# Designing a minibinder against carbon monoxide dehydrogenase subunit G

The target is carbon monoxide dehydrogenase subunit G from Pseudomonadota.

Target sequence: MDLTGSYTIPAKQSAVWAALNDPDILKECIPGCETLSMLSETEFAATIVAKIGPLKARFTGRVELSEIDPDNGYRIRGEGSGGVAGFAKGGARVHLQGAGDGTVLTYEIEAQISGKLAQLGSRLITGVVNSMAEKFFTTLVSKVTLGGPTEDGSSNA

Starting binder sequence: DEEVFRRFGLSREEREITRDVMSRFRRERRRIREEAEENGEPEDELQDRILAAYLKHQRDLREQLPDGFSDDVFQAFMYHLFENFLQ

Predicted complex (target, then binder):
Amino acid sequence: MDLTGSYTIPAKQSAVWAALNDPDILKECIPGCETLSMLSETEFAATIVAKIGPLKARFTGRVELSEIDPDNGYRIRGEGSGGVAGFAKGGARVHLQGAGDGTVLTYEIEAQISGKLAQLGSRLITGVVNSMAEKFFTTLVSKVTLGGPTEDGSSNA
Amino acid sequence: DEEVFRRFGLSREEREITRDVMSRFRRERRRIREEAEENGEPEDELQDRILAAYLKHQRDLREQLPDGFSDDVFQAFMYHLFENFLQ
């Protein structure tokens, strides 16, 4: 399945790029992320607990960054095992482009689920992936804006 | 449940069928969790039993709903039903 989207982020492109490469920020952005460890500058090991329909699945796996164009984007590829729940494989392309005082982030996500979780149906799986992407980028935006008082600026919008 | 029923145009009878099937699934899922706790069942086995129960009730619901639901529409219905009521 494939998902695309974009975000207009009120932060400099270099700040958005730095956050996308900061493992502490990434761990906070990934919903259900229990562990995230750098194996190298371009490879991470992660454990993520996701609620997928009636099930809770723990995926352990690896993520690799490639096609790195500093400040402008990269490709993410990953795969993980959820035990009896199955196997997940996916990736994303992320692009950044400056727009005045801010940054336009665009993404293309691909994901494949096999095993018992696939029996839940593609609509449910797509919904979960989309929800996880939205939470990731919403959290990222929060981290790269100057952390202005979220209670004042976000409470009523 | 009411928003989902309205969105998918369920008749009064179809809503009753859906509520009954979902109620039976919730009771079975609770029973499965209670048994797993009592027996110290590994998480993997617990999740497998919940999946089997879900698929059983999904098939039961599919068979009882009228043929006006294509497979694609039924999958969308199930997604919204779980998103709104089984969080």
């Amino acid at each position: 399945m494939d998902l695309t989207g974009s975000y207009t982020i009120p932060a400099k492109q270099s700040a958005v790029w730095a956050a996308l490469n900061d493992p502490d920020i990434l761990k906070e952005c990934i919903p259900g992320c229990e562990t995230l460890s750098m194996l190298s500058e371009t490879e991470f090991a992660a454990t993520i607990v996701a609620k997928i329909g009636p099930l809770k699945a723990r995926f352990t796996g690896r993520v690799e960054l490639s096609e790195i164009d500093p400040d402008n984007g990269y490709r993410i590829r990953g795969e993980g095992s959820g035990g009896v729940a199955g196997f997940a494989k996916g990736g994303a392309r992320v692009h950044l482009q400056g727009a005045g005082d801010g940054t336009v982030l665009t993404y293309e996500i691909e994901a494949q689920i096999s095993g018992k979780l696939a029996q839940l149906g593609s609509r449910l799986i797509t919904g979960v992936v989309n929800s996880m992407a939205e939470k990731f980028f919403t959290t990222l935006v929060s981290k790269v804006t100057l952390g202005g008082p979220t209670e004042d600026g976000s409470s009523n919008a | 449940d009411e928003e989902v029923f309205r969105r998918f145009g369920l008749s009064r009878e179809e809503r009753e069928i859906t509520r009954d099937v979902m109620s039976r699934f919730r009771r079975e899922r609770r029973r499965i969790r209670e048994e797993a706790e009592e027996n110290g069942e590994p998480e993997d086995e617990l999740q497998d039993r919940i999946l089997a129960a879900y698929l059983k009730h999904q098939r039961d619901l599919r068979e009882q709903l009228p043929d006006g639901f294509s497979d694609d529409v039924f999958q969308a219905f199930m997604y919204h039903l779980f998103e709104n009521f089984l969080q």

All structures and outcomes described here are computed predictions, and none comes from an experiment.

## The binder's helices and tail

What does Asp44Phe/Gln87Trp do to the starting binder?

Prediction: The modelled interface deteriorates. Binder Asp44, in helix 3, rests against target Val84, while Gln87 at the tail only grazes target Lys51. With both replaced, the binder has no reliable placement. The large rings may be hard to accommodate, but their effects cannot be separated.

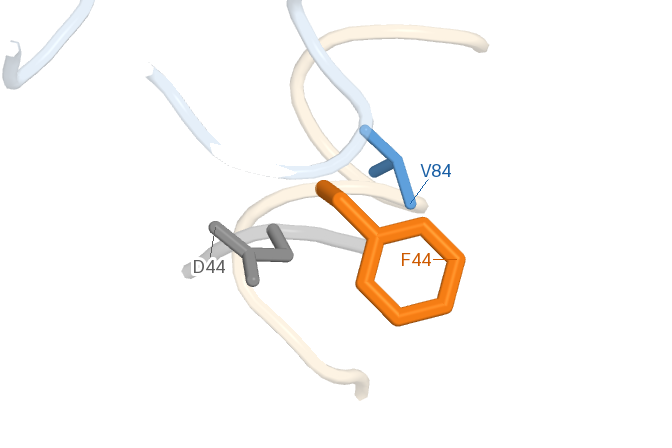
Asp44Phe beside target Val84, with the old side chain in gray, the new one in orange and target residues in blue. Each close-up shows one of several predicted models, with close polar atoms joined by dashes; the text goes by what most predictions agree on, which may be fewer bonds.

How does Tyr79Phe/Phe82Gly fare in helix 4?

Prediction: This pair weakens the modelled interface, and the binder's position becomes uncertain. In the parent sequence, Tyr79 lies against target Leu124 and Gly127, and Phe82 against target Pro54. Losing a whole ring to helix-destabilizing glycine seems more disruptive than losing a hydroxyl, although neither is tested alone here.

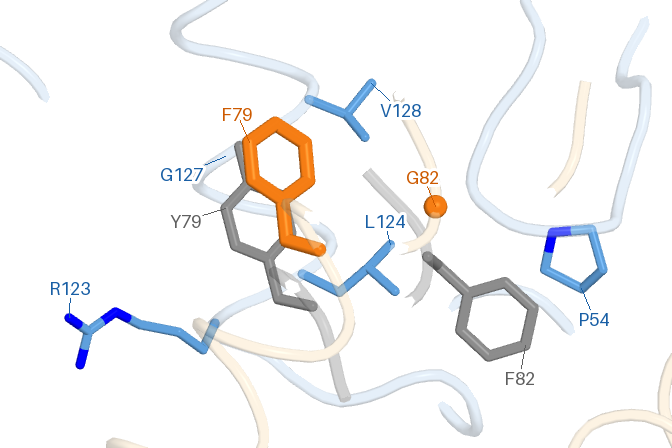
Tyr79Phe/Phe82Gly with target Pro54, Arg123, Leu124, Gly127 and Val128.

Does Glu14Gln, in helix 2, make a difference?

Prediction: The modelled interface is essentially unchanged. Neither side chain keeps steady contact with the target, which may be why removing the charge matters little. Binder Arg29 gains a hydrogen bond to the backbone of target Pro54, but the starting design remains the parent sequence.

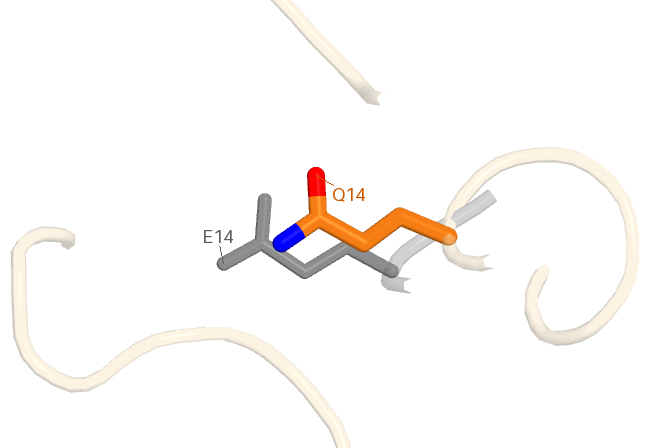
Glu14Gln, with no target residue near enough to be drawn.

What follows from Phe25Thr/Asp44Asn?

Prediction: The modelled interface deteriorates sharply. Binder Phe25, in helix 2, originally brushes target Pro54, and Asp44 meets target Val84; the variant finds no convincing placement. Either the lost ring, which might support the binder's fold, or the lost negative charge could be responsible.

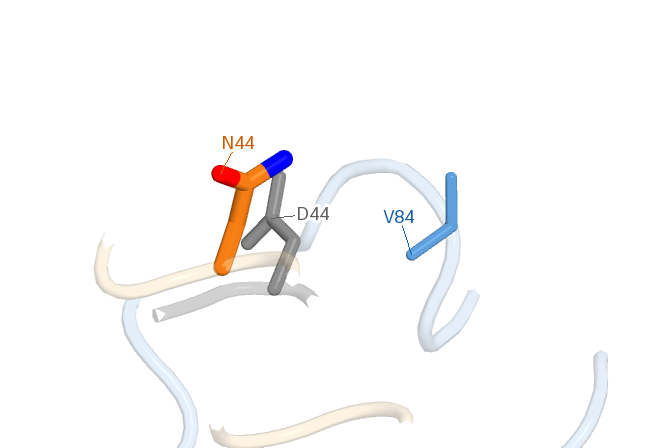
Asp44Asn beside target Val84.

## The contact faces of helices 3 and 4

What happens with Leu51Pro?

Prediction: There is a large deterioration in the modelled interface. Binder Leu51, within helix 3, fits against target Leu55, Lys116 and Leu120, whereas the proline variant cannot be positioned with confidence. Proline lacks both leucine's reach and a backbone NH, so it probably disturbs the packing and the helix together.

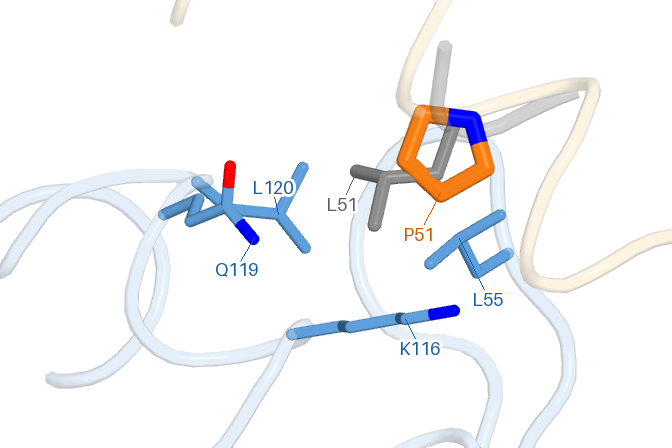
Leu51Pro laid onto the earlier design's pose, with target Leu55, Lys116, Gln119 and Leu120.

And Leu55Phe/Tyr79Phe?

Prediction: The modelled interface improves, and this variant becomes the parent sequence. Binder Phe55 touches target Gln119 more lightly than leucine did. Position 79 shifts from target Leu124 and Gly127 to Gly127, Val128 and Ser131, a largely nonpolar surface that may suit a ring without a hydroxyl.

Helix 3 also rearranges its contacts. Binder Glu43 reaches target Val84, Asp44 forms a salt bridge with target Lys116, and Gln47 meets target Leu55 while giving up its hydrogen bond to the target Lys56 backbone. Binder Asp48 stops packing against Lys116. This variant alone cannot divide the credit between its replacements.

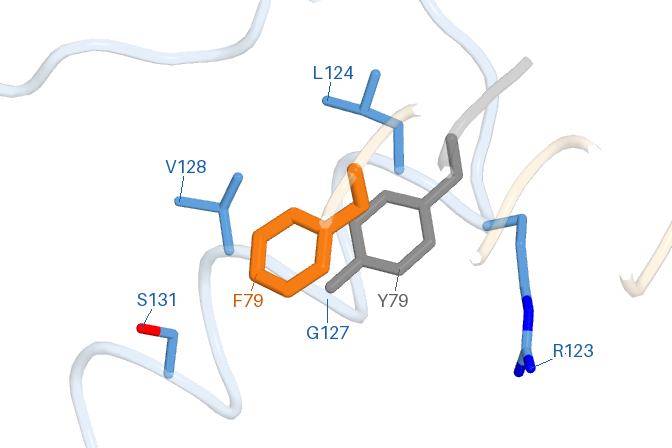
Tyr79Phe with target Arg123, Leu124, Gly127, Val128 and Ser131.

What is the effect of Ala76Leu/Leu86Trp, both in helix 4?

Prediction: The modelled interface improves greatly, and both replacements are carried forward. Binder Ala76 scarcely reached target Arg123, but leucine lies against it. Binder Leu86 had no lasting contact, whereas tryptophan covers target Lys51, Leu55 and Lys56 and hydrogen-bonds to the backbone of target Gly53. Its indole offers both a broad surface and an NH donor, which plausibly suits this patch. Elsewhere, binder Gln75 gains contact with target Gly121, and Gln87 loses a backbone hydrogen bond to target Lys51.

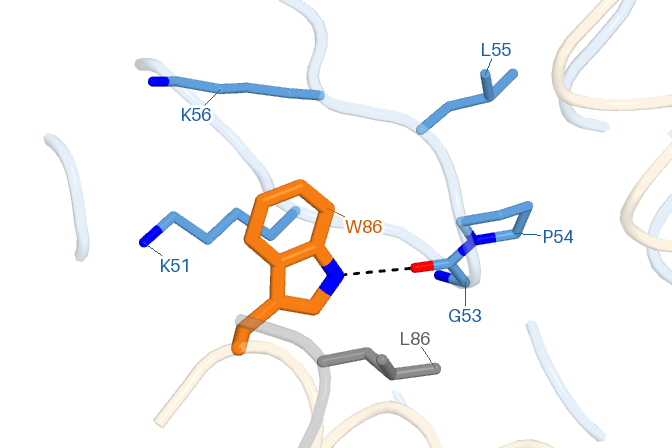
Leu86Trp with target Lys51, Gly53, Pro54, Leu55 and Lys56.

How does helix 3 respond to Glu43Val/Leu51Tyr?

Prediction: The modelled interface suffers badly, with no dependable binding arrangement. In the parent sequence, Glu43 contacts target Val84, and Leu51 contacts target Leu55 and Lys116. Tyrosine may be too bulky for that space, though valine, a poorer helix former than glutamate, could also contribute.

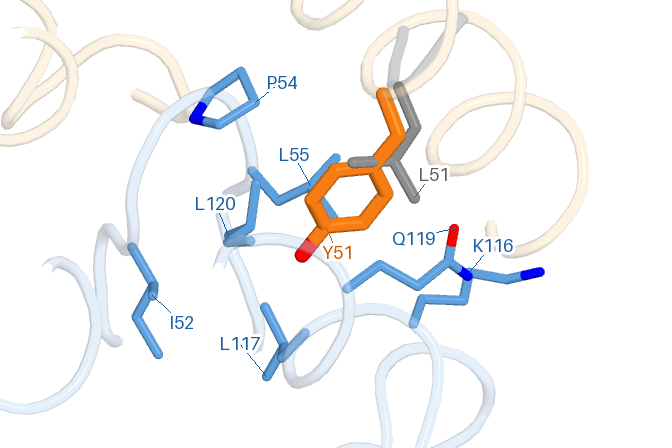
Leu51Tyr laid onto the earlier design's pose, with nearby target residues including Leu55, Lys116 and Leu120.

What comes of Glu14Gln/Phe55Leu?

Prediction: A marked deterioration of the modelled interface results. Binder position 14 still has no steady target contact, and leucine at 55 touches target Gln119, as phenylalanine does. Helix 3, however, returns to its earlier pattern: Gln47 goes back from target Leu55 to Lys56, and Asp48 packs against target Lys116 again. Binder Glu43 leaves target Val84, and Asp44 loses its salt bridge to Lys116.

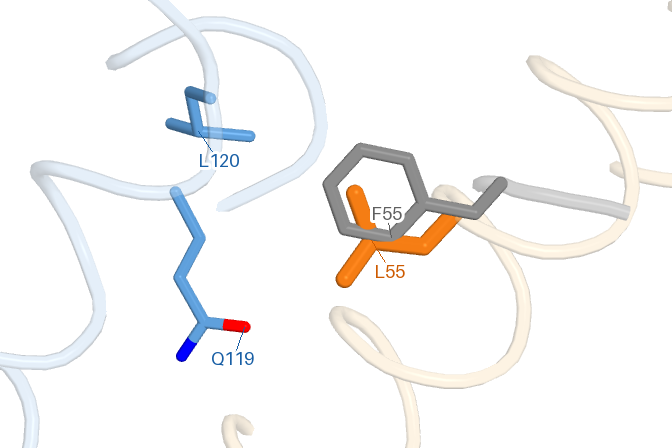
Phe55Leu with target Gln119 and Leu120.

Where does Leu51Gln/Phe79Gly lead?

Prediction: The modelled interface deteriorates severely, leaving the binder without a settled position. Binder Leu51 had met target Leu55 and Lys116, while Phe79 had spanned target Leu124, Gly127, Val128 and Ser131. One site becomes polar and the other loses its side chain, so nonpolar packing probably suffers on both helices.

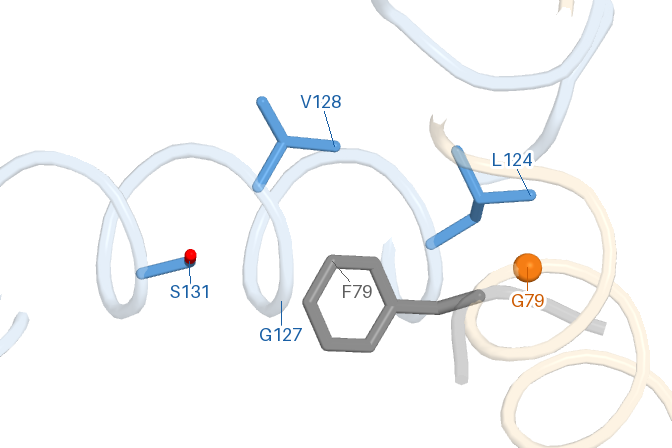
Phe79Gly laid onto the earlier design's pose, with target Leu124, Gly127, Val128 and Ser131.

What does Phe55Leu do by itself?

Prediction: The modelled interface deteriorates. Contact with target Gln119 persists, and binder Asp48 regains packing against target Lys116. However, binder Glu43, Asp44 and Gln47 lose their respective links to target Val84, Lys116 and Leu55. This suggests that phenylalanine helps by influencing how helix 3 sits. The contacts do not explain why the loss is larger when Glu14Gln is included.

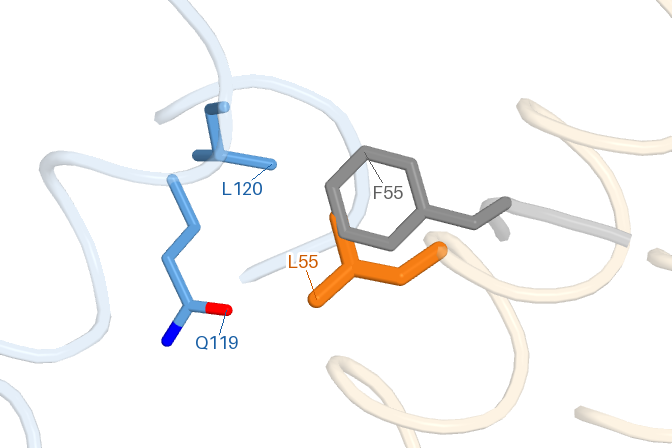
Phe55Leu alone, beside target Gln119 and Leu120.

## Around target Lys116, Gly53 and Arg123

What is the result of Asp44Trp?

Prediction: The modelled interface worsens greatly. Tryptophan keeps the contact with target Val84 but cannot make aspartate's salt bridge to target Lys116, and binder Gln47 also loses touch with that lysine. A small acidic side chain appears to suit this site, consistent with the poorer paired variants containing phenylalanine or asparagine here.

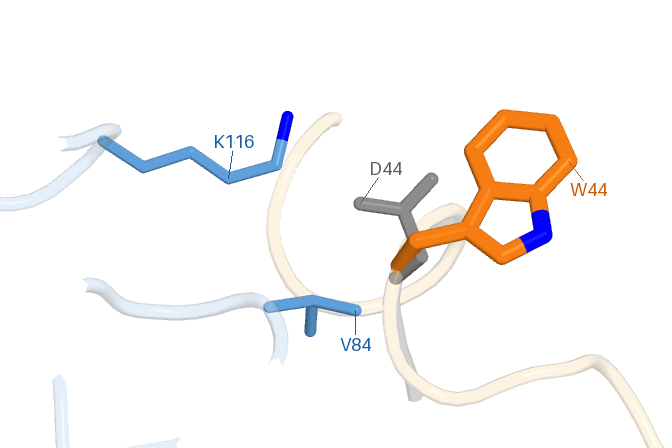
Asp44Trp with target Val84 and Lys116.

How does Trp86Phe compare with the parent sequence?

Prediction: It makes for a poorer modelled interface. Phenylalanine holds no steady target contact, giving up the packing against target Lys51, Leu55 and Lys56 and the hydrogen bond to target Gly53. Leucine also failed to engage here, so hydrophobicity alone seems insufficient. Tryptophan's size, its NH, or both probably matter.

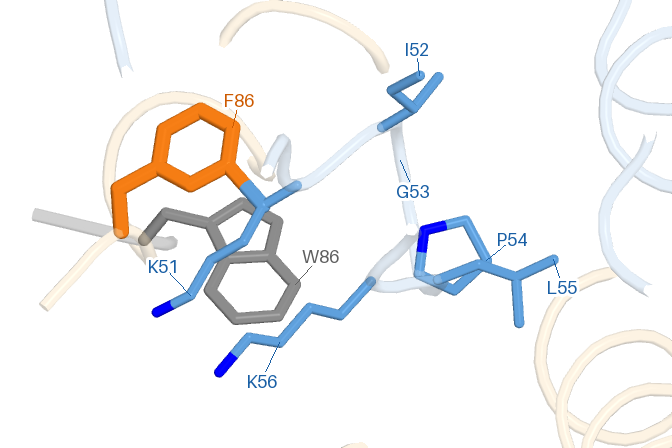
Trp86Phe with the target stretch from Lys51 to Lys56.

What changes with Gln75Thr/Glu83Ala in helix 4?

Prediction: The modelled interface declines steeply. Binder Gln75 packs against target Gly121 and Arg123 and hydrogen-bonds to the backbone of Ser122 and Arg123; the shorter threonine keeps only the Arg123 packing. Alanine at 83 loses glutamate's hydrogen bond to target Ser131. Binder Phe55 and Phe79 also part from target Gln119 and Leu124, respectively, although Asp44 gains packing against target Lys116. The lost hydrogen bonds are a likely cause, but neither replacement is isolated.

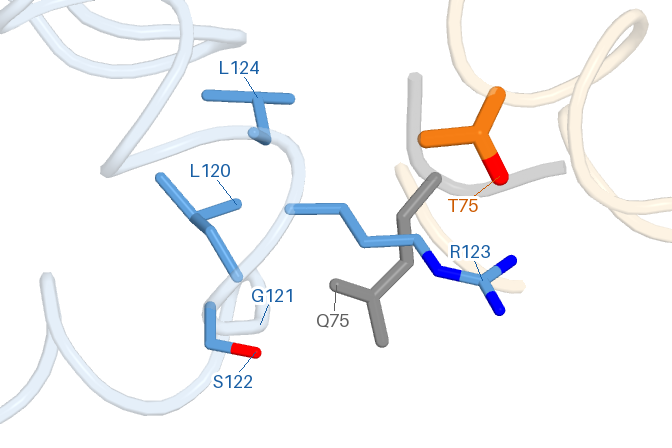
Gln75Thr with the target stretch from Leu120 to Leu124.

## Around target Pro54 and Ala85

What about Phe79Gly/Phe82Leu?

Prediction: The modelled interface deteriorates heavily, and no clear placement emerges. Binder Phe79 had covered target Leu124, Gly127, Val128 and Ser131, and Phe82 had rested on target Gly53 and Pro54. Flat rings can lie closely against glycine and proline, so removing both plausibly costs much of helix 4's fit.

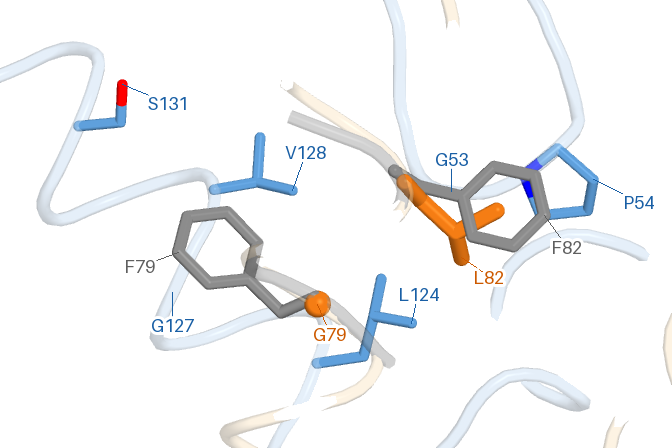
Phe79Gly/Phe82Leu with target Gly53, Pro54, Leu124, Gly127, Val128 and Ser131.

What does Arg29Tyr do in helix 2?

Prediction: The modelled interface improves, making this the new parent sequence. Binder Arg29 donated a hydrogen bond to the backbone of target Pro54, while tyrosine only skims that proline. These contacts do not account for the gain.

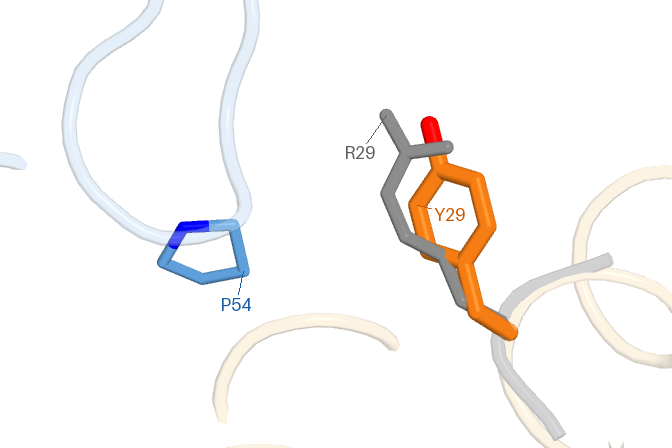
Arg29Tyr beside target Pro54.

How does Gln47Leu/Asp48Glu turn out?

Prediction: The modelled interface is much poorer. Leucine retains binder Gln47's packing against target Leu55 and Ala85, but loses its contact with target Lys116 and its hydrogen bond to the Ala85 backbone. Glutamate at 48 touches target Val84 and Lys116 without making aspartate's salt bridge. Geometry may therefore matter as well as charge, though the two replacements cannot be judged separately.

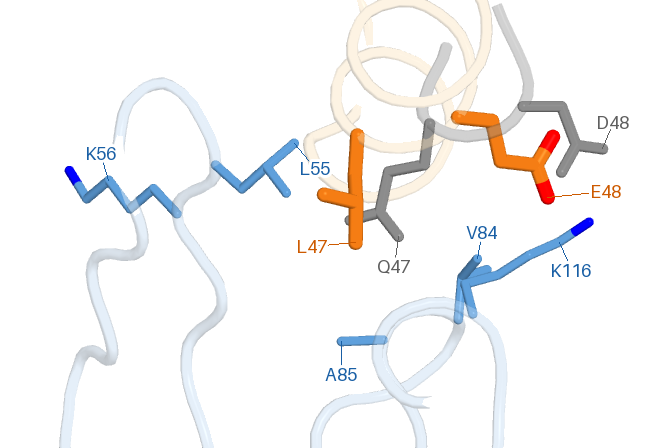
Gln47Leu/Asp48Glu with target Leu55, Lys56, Val84, Ala85 and Lys116.

What happens with Gln47Met/Gln75His?

Prediction: The modelled interface deteriorates. Methionine keeps binder Gln47's packing and adds target Val84, but drops the hydrogen bond to target Ala85. Histidine at 75 still meets target Arg123, yet loses Gly121 and the backbone hydrogen bonds.

Elsewhere, binder Tyr29 gains packing and a backbone hydrogen bond at target Pro54, while Phe25 and Trp86 lose that proline. Binder Leu51 reaches target Gln119, and Asp44 loses its salt bridge. The added contacts apparently do not compensate for the lost polar ones.

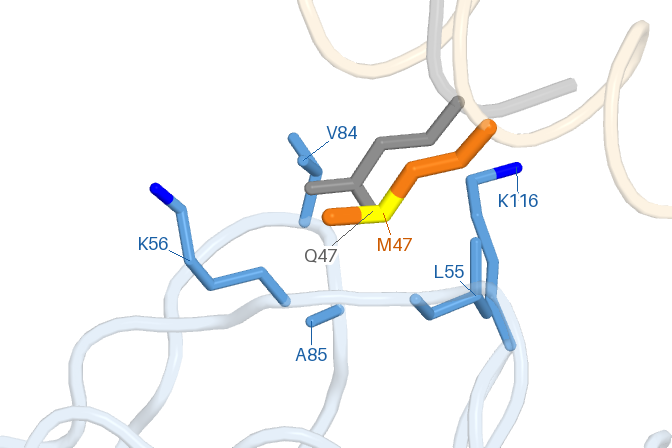
Gln47Met with target Leu55, Lys56, Val84, Ala85 and Lys116.

## What the target wants from a binder

The best design carries Arg29Tyr/Leu55Phe/Ala76Leu/Tyr79Phe/Leu86Trp. Its interface is confidently modelled and greatly improved over the start.

Final binder sequence: DEEVFRRFGLSREEREITRDVMSRFRREYRRIREEAEENGEPEDELQDRILAAYFKHQRDLREQLPDGFSDDVFQLFMFHLFENFWQ

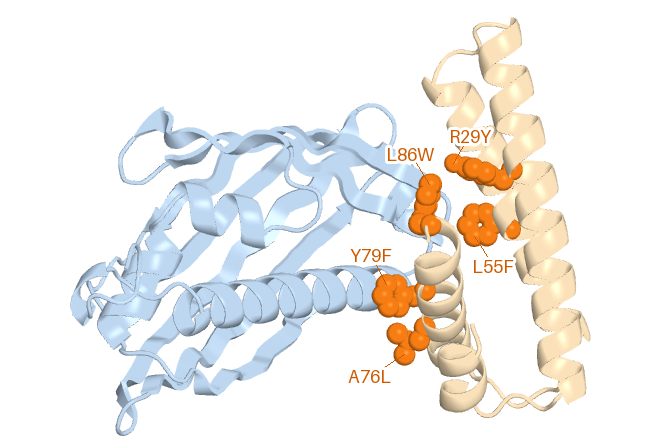
The whole final complex, with the target in pale blue, the binder in pale orange and side chains that differ from the start as orange spheres.

On binder helix 3, the predictions favor leucine at 51 against target Leu55, Lys116 and Leu120, and phenylalanine at 55 beside target Gln119. They also favor aspartates at 44 and 48 to pair with target Lys116, and glutamine at 47 to reach the target Ala85 backbone. Binder Ile50 and Tyr54 add packing around target Pro54 but are never varied.

On helix 4, the predictions favor tryptophan at 86 around target Gly53, with phenylalanines at 82 against target Pro54 and at 79 against target Gly127 and Val128. Binder Gln75 and Leu76, along with the unvaried Asp72, engage target Arg123, while Glu83 hydrogen-bonds to target Ser131. On helix 2, tyrosine is preferred to arginine at 29, for reasons that remain unclear.

The predictions argue against proline at 51, tryptophan at 44, and smaller side chains at 55 or 86. With less certainty, because the evidence comes from paired replacements, they also discourage tyrosine or glutamine at 51, removing the rings at 25, 79 or 82, and giving up the polar contacts at 47, 48, 75 or 83.